The target is a tetratricopeptide repeat-containing protein from Parapedobacter.

Target sequence: MAKKKIATSTRMEEARQLEKAGKHAEALKLYRTLTRGKRLNADAYNRMMVILRKQKQYKTELEVIRRAIAAAEAAEAANRKAIGERDRDSAALSRKLADSLGLLNDEGLPVYEDPQVTAWRKREAVVEKRIRSAGSRR

Starting minibinder sequence: SGKYEGFITIMLQILSTFFEKFIDANPGLSDQQVKDLRAARDRVQERALKLVQDVIDSGENPKVEDFDDAIEKIRDNAKSEALAVV

Here is the predicted structure of the unmutated complex.
């Protein structure tokens, strides 16, 4: 855990230095490698999105956004399953709070997500609209 | 404590979701009002952490029901802070 975390931090710094040096293709390649680990690396995804946005590579940015959302959804589903199986008191408290705020779905389960994922969904919609407008020329 | 870390993590996400849905439900908010709602979210989350931690720190191995008052206060604070911006 700590050893892997330290090595990931070092590779993230290498990618940031490549980005600062204007070596965007090399930075993107390294960031993409950093997104392939078992743990969600939101920072690597975010840096890729920033680079691609500045270069106006909107279709590629959209692909990255969708990969980030899918990775986050998979990580959250695994976390919710683990909590539900191993920590029933936390699940019960979470349901009580969500209920009090009107955030239960039709199955009586809490509706929530990481704010990072919410931001990615909003950016996804912006980029999708941008691509549609360019293609339609209207 | 470690026992309720799952709840704490989810609580922060529930509160964030509450504020983002409040923003989405109120079309016409200015950029400043959206910024203020997100600042309110941060204050509500910070207070919620303190309220929940106080229950955990009671030192008597708290049960789920021991959080009922804290949950009501968190709900009321979240609704009050959101409404105060609009």
């Amino acid at each position: 855990m700590a050893k892997k975390k330290i090595a990931t931090s070092t590779r993230m710094e290498e990618a940031r230095q490549l980005e600062k040096a204007g070596k965007h293709a090399e930075a993107l390649k390294l960031y993409r490698t950093l997104t392939r680990g078992k743990r969600l690396n939101a920072d690597a995804y975010n840096r890729m999105m920033v680079i691609l946005r500045k270069q106006k590579q909107y279709k590629t940015e959209l692909e990255v956004i969708r990969r980030a959302i899918a990775a986050a959804e998979a990580a959250e589903a695994a976390n919710r399953k683990a909590i539900g199986e191993r920590d029933r008191d936390s699940a019960a408290l979470s349901r009580k709070l969500a209920d009090s705020l009107g955030l239960l779905n039709d199955e009586g389960l809490p509706v929530y997500e990481d704010p990072q994922v919410t931001a990615w969904r909003k950016r996804e919609a912006v980029v999708e609209k941008r691509i549609r407008s360019a293609g339609s020329r209207r | 404590s470690g026992k309720y870390e799952g709840f704490i993590t989810i609580m922060l996400q529930i509160l964030s979701t509450f504020f983002e849905k409040f923003i989405d439900a109120n079309p016409g908010l200015s950029d400043q009002q959206v910024k203020d709602l997100r600042a309110a979210r941060d204050r509500v989350q910070e207070r919620a952490l303190k309220l929940v931690q106080d229950v955990i720190d009671s030192g008597e191995n708290p049960k789920v029901e021991d959080f009922d008052d804290a949950i009501e206060k968190i709900r009321d604070n979240a609704k009050s802070e959101a409404l105060a911006v609009v």

All structures and binding effects described here are predicted by computation, and none is measured in the laboratory.

## Variant 1: Glu65Ser

Glu65Ser, in the binder's third helix, is predicted to leave binding about the same. Both side chains only graze target Lys96, so the lost negative charge probably contributes little. The starting design stays.

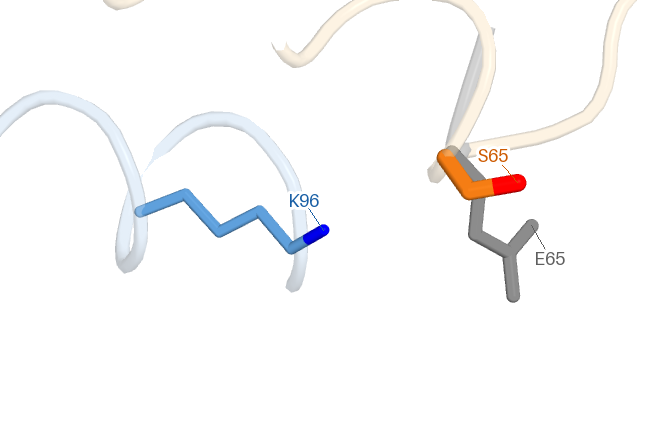
Glu65Ser near target Lys96, with the old side chain in gray, the new one in orange and target residues in blue. Throughout, dashed lines are the polar contacts of just the one model drawn; a bond that most other predictions lack is treated as absent in the text.

## Variant 2: Gln13Trp

With Gln13Trp in its first helix, the binder is predicted to bind better. Glutamine lies against the target loop of Tyr112, Glu113 and Asp114. Tryptophan keeps those contacts and reaches Pro115 as well. Aromatic rings fit well against proline, and the broader buried surface may explain the gain. This becomes the best design so far.

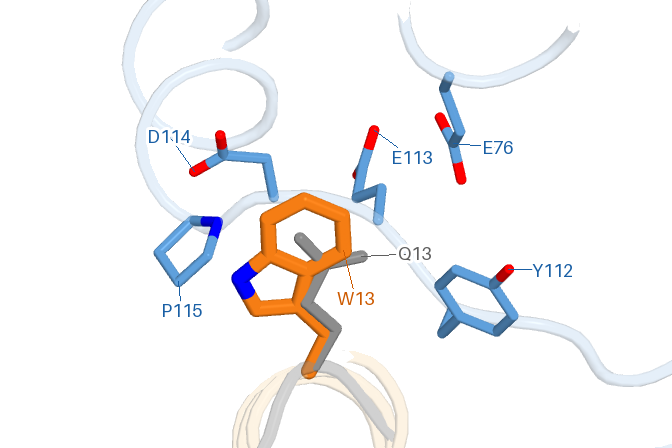
Gln13Trp with target Glu76, Tyr112, Glu113, Asp114 and Pro115.

## Variant 3: Gly6Met

Gly6Met, early in the first helix, makes no appreciable difference to predicted binding. Glycine hardly reaches target Ile83, Asp87 and Ser90, while methionine rests against Ile83. That hydrophobic contact may be offset by losses nearby, including binder Phe7's contact with target Leu97. The change is dropped.

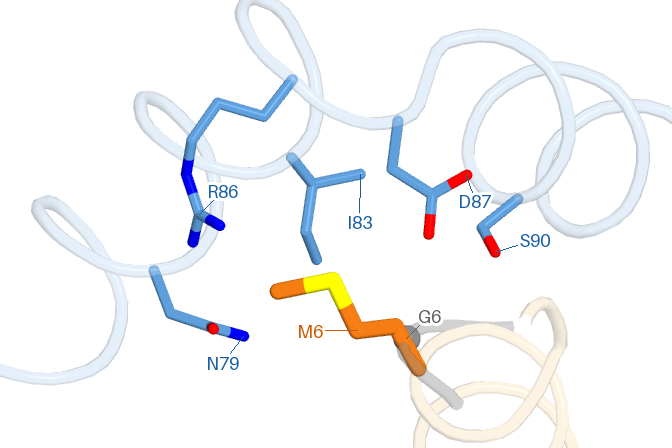
Gly6Met with target Asn79, Ile83, Arg86, Asp87 and Ser90.

## Variant 4: Ile10Val and Ile14Tyr

Together, Ile10Val and Ile14Tyr in the first helix are predicted to make the binder bind far worse. The shorter valine largely withdraws from target Ile83, Ser94 and Tyr112. Tyrosine keeps Ile14's partners, target Ser94, Leu97, Ala98 and Tyr112, and extends to Leu103 and Pro110, but binder Trp13 loses target Glu113 and Asp114. A gap at position 10, crowding at 14, or both could be responsible. Neither change is kept.

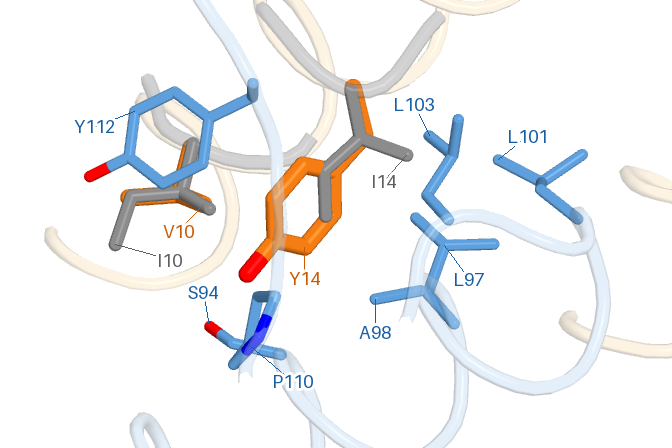
Ile10Val and Ile14Tyr with target Ser94, Leu97, Ala98, Leu101, Leu103, Pro110 and Tyr112.

## Variant 5: Ile14Tyr and Thr17Ile

Pairing Ile14Tyr with Thr17Ile, a turn further along the helix, makes the design much less likely to bind, by the model. Tyr14 again reaches target Leu103 and Pro110, this time losing Leu97 and Tyr112. Ile17 trades target Tyr112 for Leu103 and Asp114, and lacks the hydroxyl for threonine's hydrogen bond to the target's Glu113 backbone. Tyr14 is common to this pair and the previous one, which casts suspicion on its bulk without isolating it. Both changes are discarded.

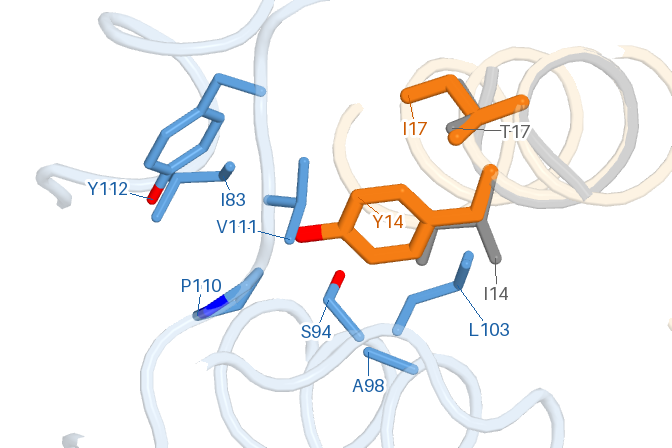
Ile14Tyr and Thr17Ile, with the old binder overlaid on the new pose, near target Ile83, Ser94, Ala98, Leu103, Pro110, Val111 and Tyr112.

## Variant 6: Lys21Ser and Ile71His

Lys21Ser in the first helix and Ile71His in the third are predicted to bind about as well as the best design so far. Serine gives up most of lysine's contact with target Leu103. Histidine keeps isoleucine's contacts with target Lys96 and Leu97 and adds a hydrogen bond to Ser100. Gain and loss may cancel, or both may be minor. The pair is set aside.

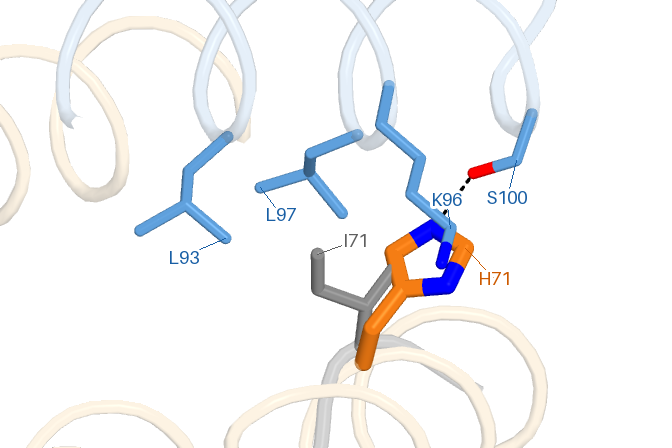
Ile71His with target Leu93, Lys96, Leu97 and Ser100.

## Variant 7: Val64Leu

Predicted binding holds steady with Val64Leu in the third helix. Valine touches target Asp89, Ala92, Leu93 and Lys96, whereas leucine retains only Asp89 and Leu93. A larger hydrophobic side chain does not necessarily cover more of the target. Valine stays.

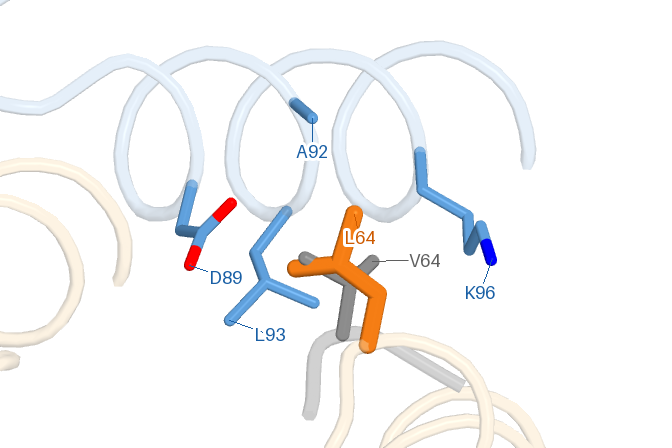
Val64Leu with target Asp89, Ala92, Leu93 and Lys96.

## Variant 8: Glu65Lys

Glu65Lys reverses a charge in the third helix, with essentially no predicted effect on binding. Glutamate brushes target Lys96, and lysine makes no lasting contact. As with serine, the position appears too peripheral for charge to matter. Glutamate is retained.

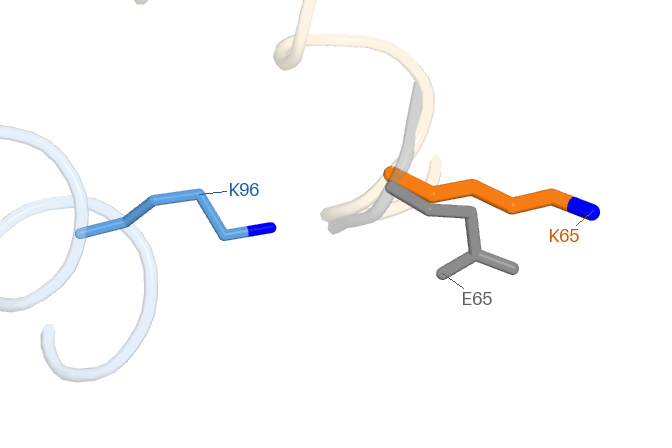
Glu65Lys near target Lys96.

## Variant 9: Arg38Tyr

Arg38Tyr, in the second helix, is predicted to make the binder bind more tightly. Arginine places a positive charge close to target Lys122, which is also positive. Neutral tyrosine forms a hydrogen bond with that lysine instead. Relief of repulsion, the new bond, or both could account for the gain. This is now the best design so far.

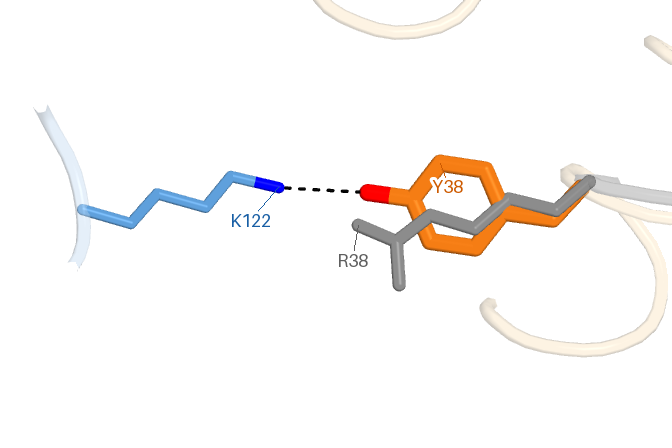
Arg38Tyr beside target Lys122.

## Variant 10: Phe7Tyr and Ile74His

Combining Phe7Tyr in the first helix with Ile74His in the third leaves the design about as likely to bind, by the model. Tyrosine preserves phenylalanine's backbone hydrogen bond to target Ser90 and its contacts with Ser90, Leu93 and Ser94, but loses Leu97. Histidine touches target Leu97 as isoleucine does. The added polar groups find no new partners, and neither change is adopted.

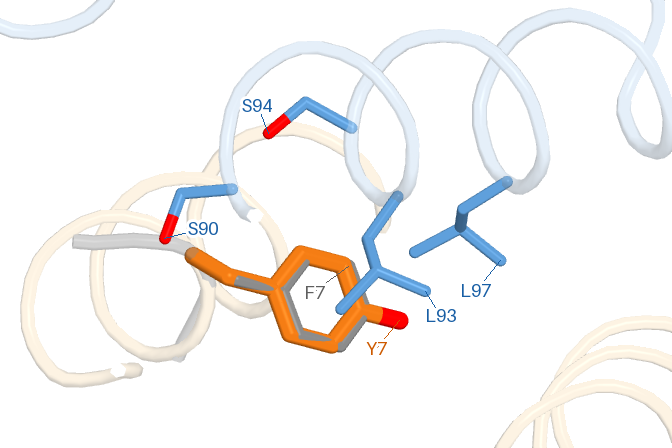
Phe7Tyr with target Ser90, Leu93, Ser94 and Leu97.

## Variant 11: Tyr38Gln and Ile74Trp

Tyr38Gln in the second helix and Ile74Trp in the third together leave predicted binding about level. Glutamine loses the hydrogen bond to target Lys122, and tryptophan, like isoleucine, touches only target Leu97. Unless tryptophan masks a loss, this suggests that removing the positive charge at position 38 matters more than the hydrogen bond. Tyr38 and Ile74 stay.

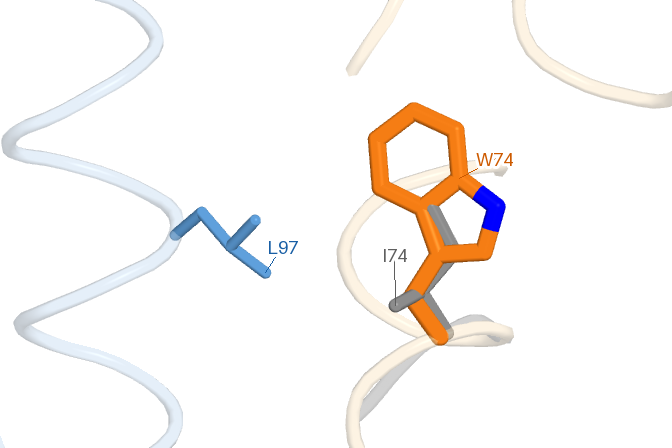
Ile74Trp beside target Leu97.

## Variant 12: Ile74Leu

On its own, Ile74Leu in the third helix is predicted to bind neither better nor worse. Leucine takes over isoleucine's contact with target Leu97. Histidine and tryptophan make that contact too, so this position seems undemanding about shape. The change is not kept.

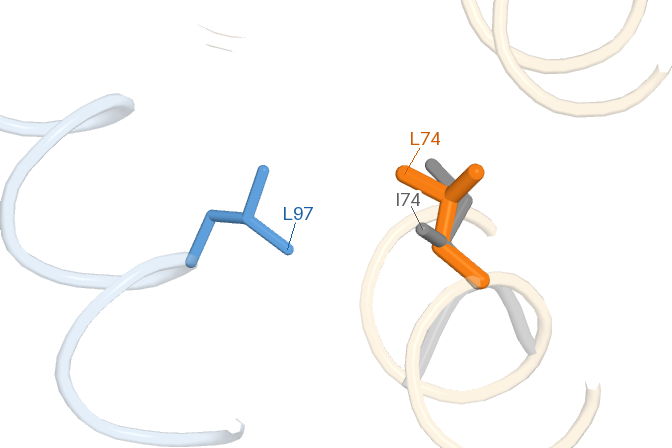
Ile74Leu beside target Leu97.

## Variant 13: Ile14Asn

With Ile14Asn in the first helix, the binder is predicted to bind far more weakly. Asparagine leaves isoleucine's site among target Ser94, Leu97, Ala98 and Tyr112 for Leu103 and Val111, hydrogen bonding to the Val111 backbone. Binder Thr17 also loses its hold on target Tyr112 and the Glu113 backbone.

This single change isolates position 14. A small polar amide seems a poor substitute for hydrophobic packing, even with a new hydrogen bond. Taken with the tyrosine variants, it suggests a site suited to a medium-sized nonpolar side chain. Isoleucine stays.

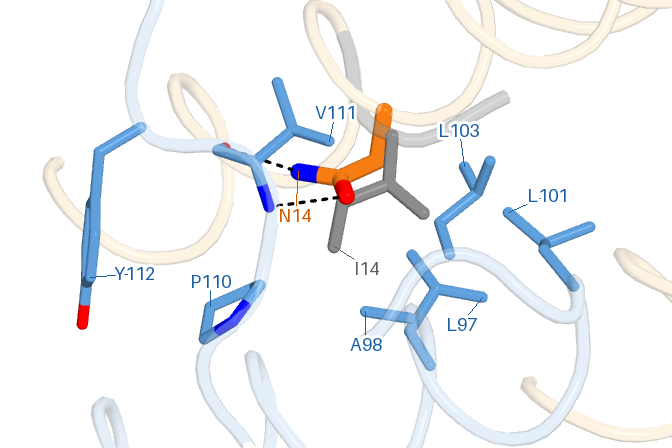
Ile14Asn with target Leu97, Ala98, Leu101, Leu103, Pro110, Val111 and Tyr112.

## Variant 14: Tyr4His and Glu20Asn

Tyr4His in the opening loop and Glu20Asn in the first helix have little joint effect on predicted binding. Tyrosine lies against target Asp89 and Leu93, while histidine only skims Ser90 and Leu93. Asparagine gives up glutamate's salt bridge to target Lys122 and most of its contact with Thr118. The contacts do not explain why these losses are tolerated. The pair is dropped.

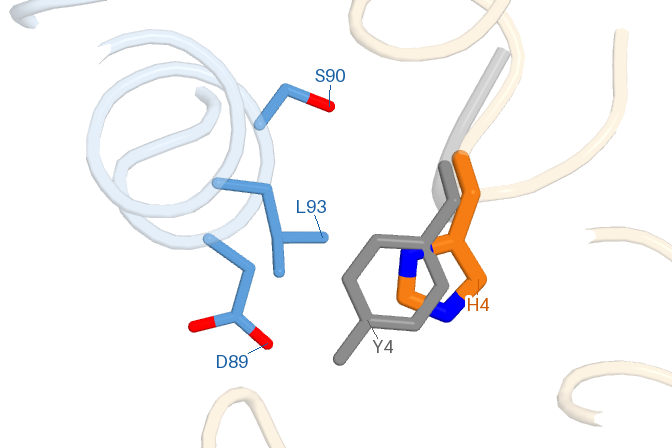
Tyr4His with target Asp89, Ser90 and Leu93.

## Variant 15: Phe18Tyr and Lys21His

The model finds the design about equally likely to bind with Phe18Tyr and Lys21His, both in the first helix. Position 18 still touches target Leu101, and position 21 still touches Leu103. The new rings seem simply to stand in for the old side chains against these leucines. Neither change is carried forward.

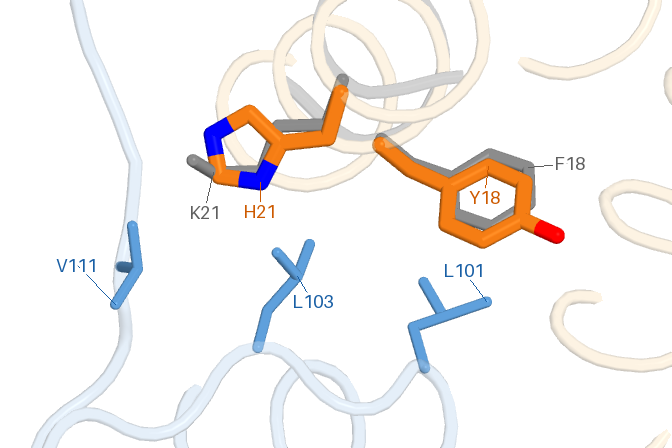
Phe18Tyr and Lys21His with target Leu101, Leu103 and Val111.

## Variant 16: Glu5Gln and Gly6Asn

Glu5Gln and Gly6Asn, at the start of the first helix, are together predicted to bind better. Position 5 has no persistent target contact before or after. Asn6 settles against target Ile83 and hydrogen bonds to Asp87, both of which glycine scarcely reaches.

Methionine also touched Ile83, without benefit, so the amide's bond to the acidic side chain is a plausible explanation. However, losing Glu5's charge near target Asp87 and Asp89 could also help, and neither change is tested alone. The pair joins the best design so far.

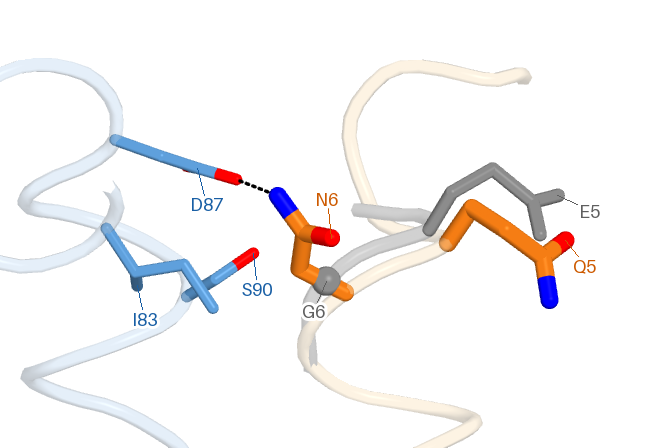
Glu5Gln and Gly6Asn with target Ile83, Asp87 and Ser90.

## Variant 17: Arg75Thr

Arg75Thr, in the third helix, is predicted to bind about as tightly as the best design so far. Threonine keeps arginine's contacts with target Ser100 and Leu101 and adds a hydrogen bond to Ser100, while binder Ile74 loses target Leu97. These shifts may balance out. Arginine stays.

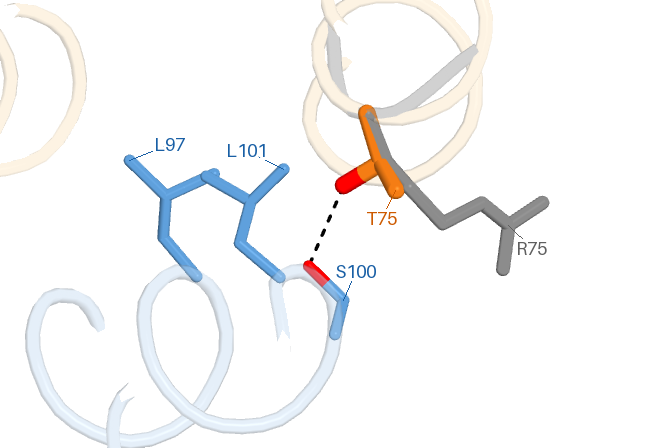
Arg75Thr with target Leu97, Ser100 and Leu101.

## The resulting design

The best design overall is variant 16, which carries Glu5Gln, Gly6Asn, Gln13Trp and Arg38Tyr. It is predicted to bind far better than the starting design, and its interface is modelled with confidence.

Final sequence: SGKYQNFITIMLWILSTFFEKFIDANPGLSDQQVKDLYAARDRVQERALKLVQDVIDSGENPKVEDFDDAIEKIRDNAKSEALAVV

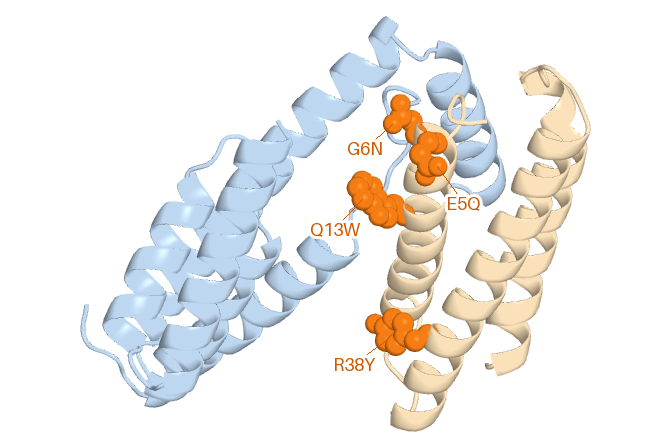
The whole final complex, with the target in pale blue, the binder in pale orange and side chains that differ from the start as orange spheres.

## What the predictions favor

The binder's first helix carries the heart of the interface, between the target's Ser90 to Leu101 helix and its Tyr112 loop. The predictions favor a medium-sized hydrophobic side chain at position 14, with isoleucine the best of those tried, and a broad aromatic ring at 13 that reaches target Pro115. Phe7 covers target Leu93 and Leu97. Ile10 and Thr17 are worth preserving, although their replacements are tested only alongside Ile14Tyr.

Toward the edges, the predictions favor a neutral residue at 38, beside target Lys122, and Gln5 paired with Asn6, whose amide bonds to target Asp87. The third helix supplies supporting contacts and tolerates every change tried at 64, 65, 71, 74 and 75.

They disfavor a positive charge at 38 and a small polar or, probably, a bulky side chain at 14. An extra hydrogen bond alone does not guarantee tighter predicted binding, especially when it comes at the expense of central hydrophobic packing.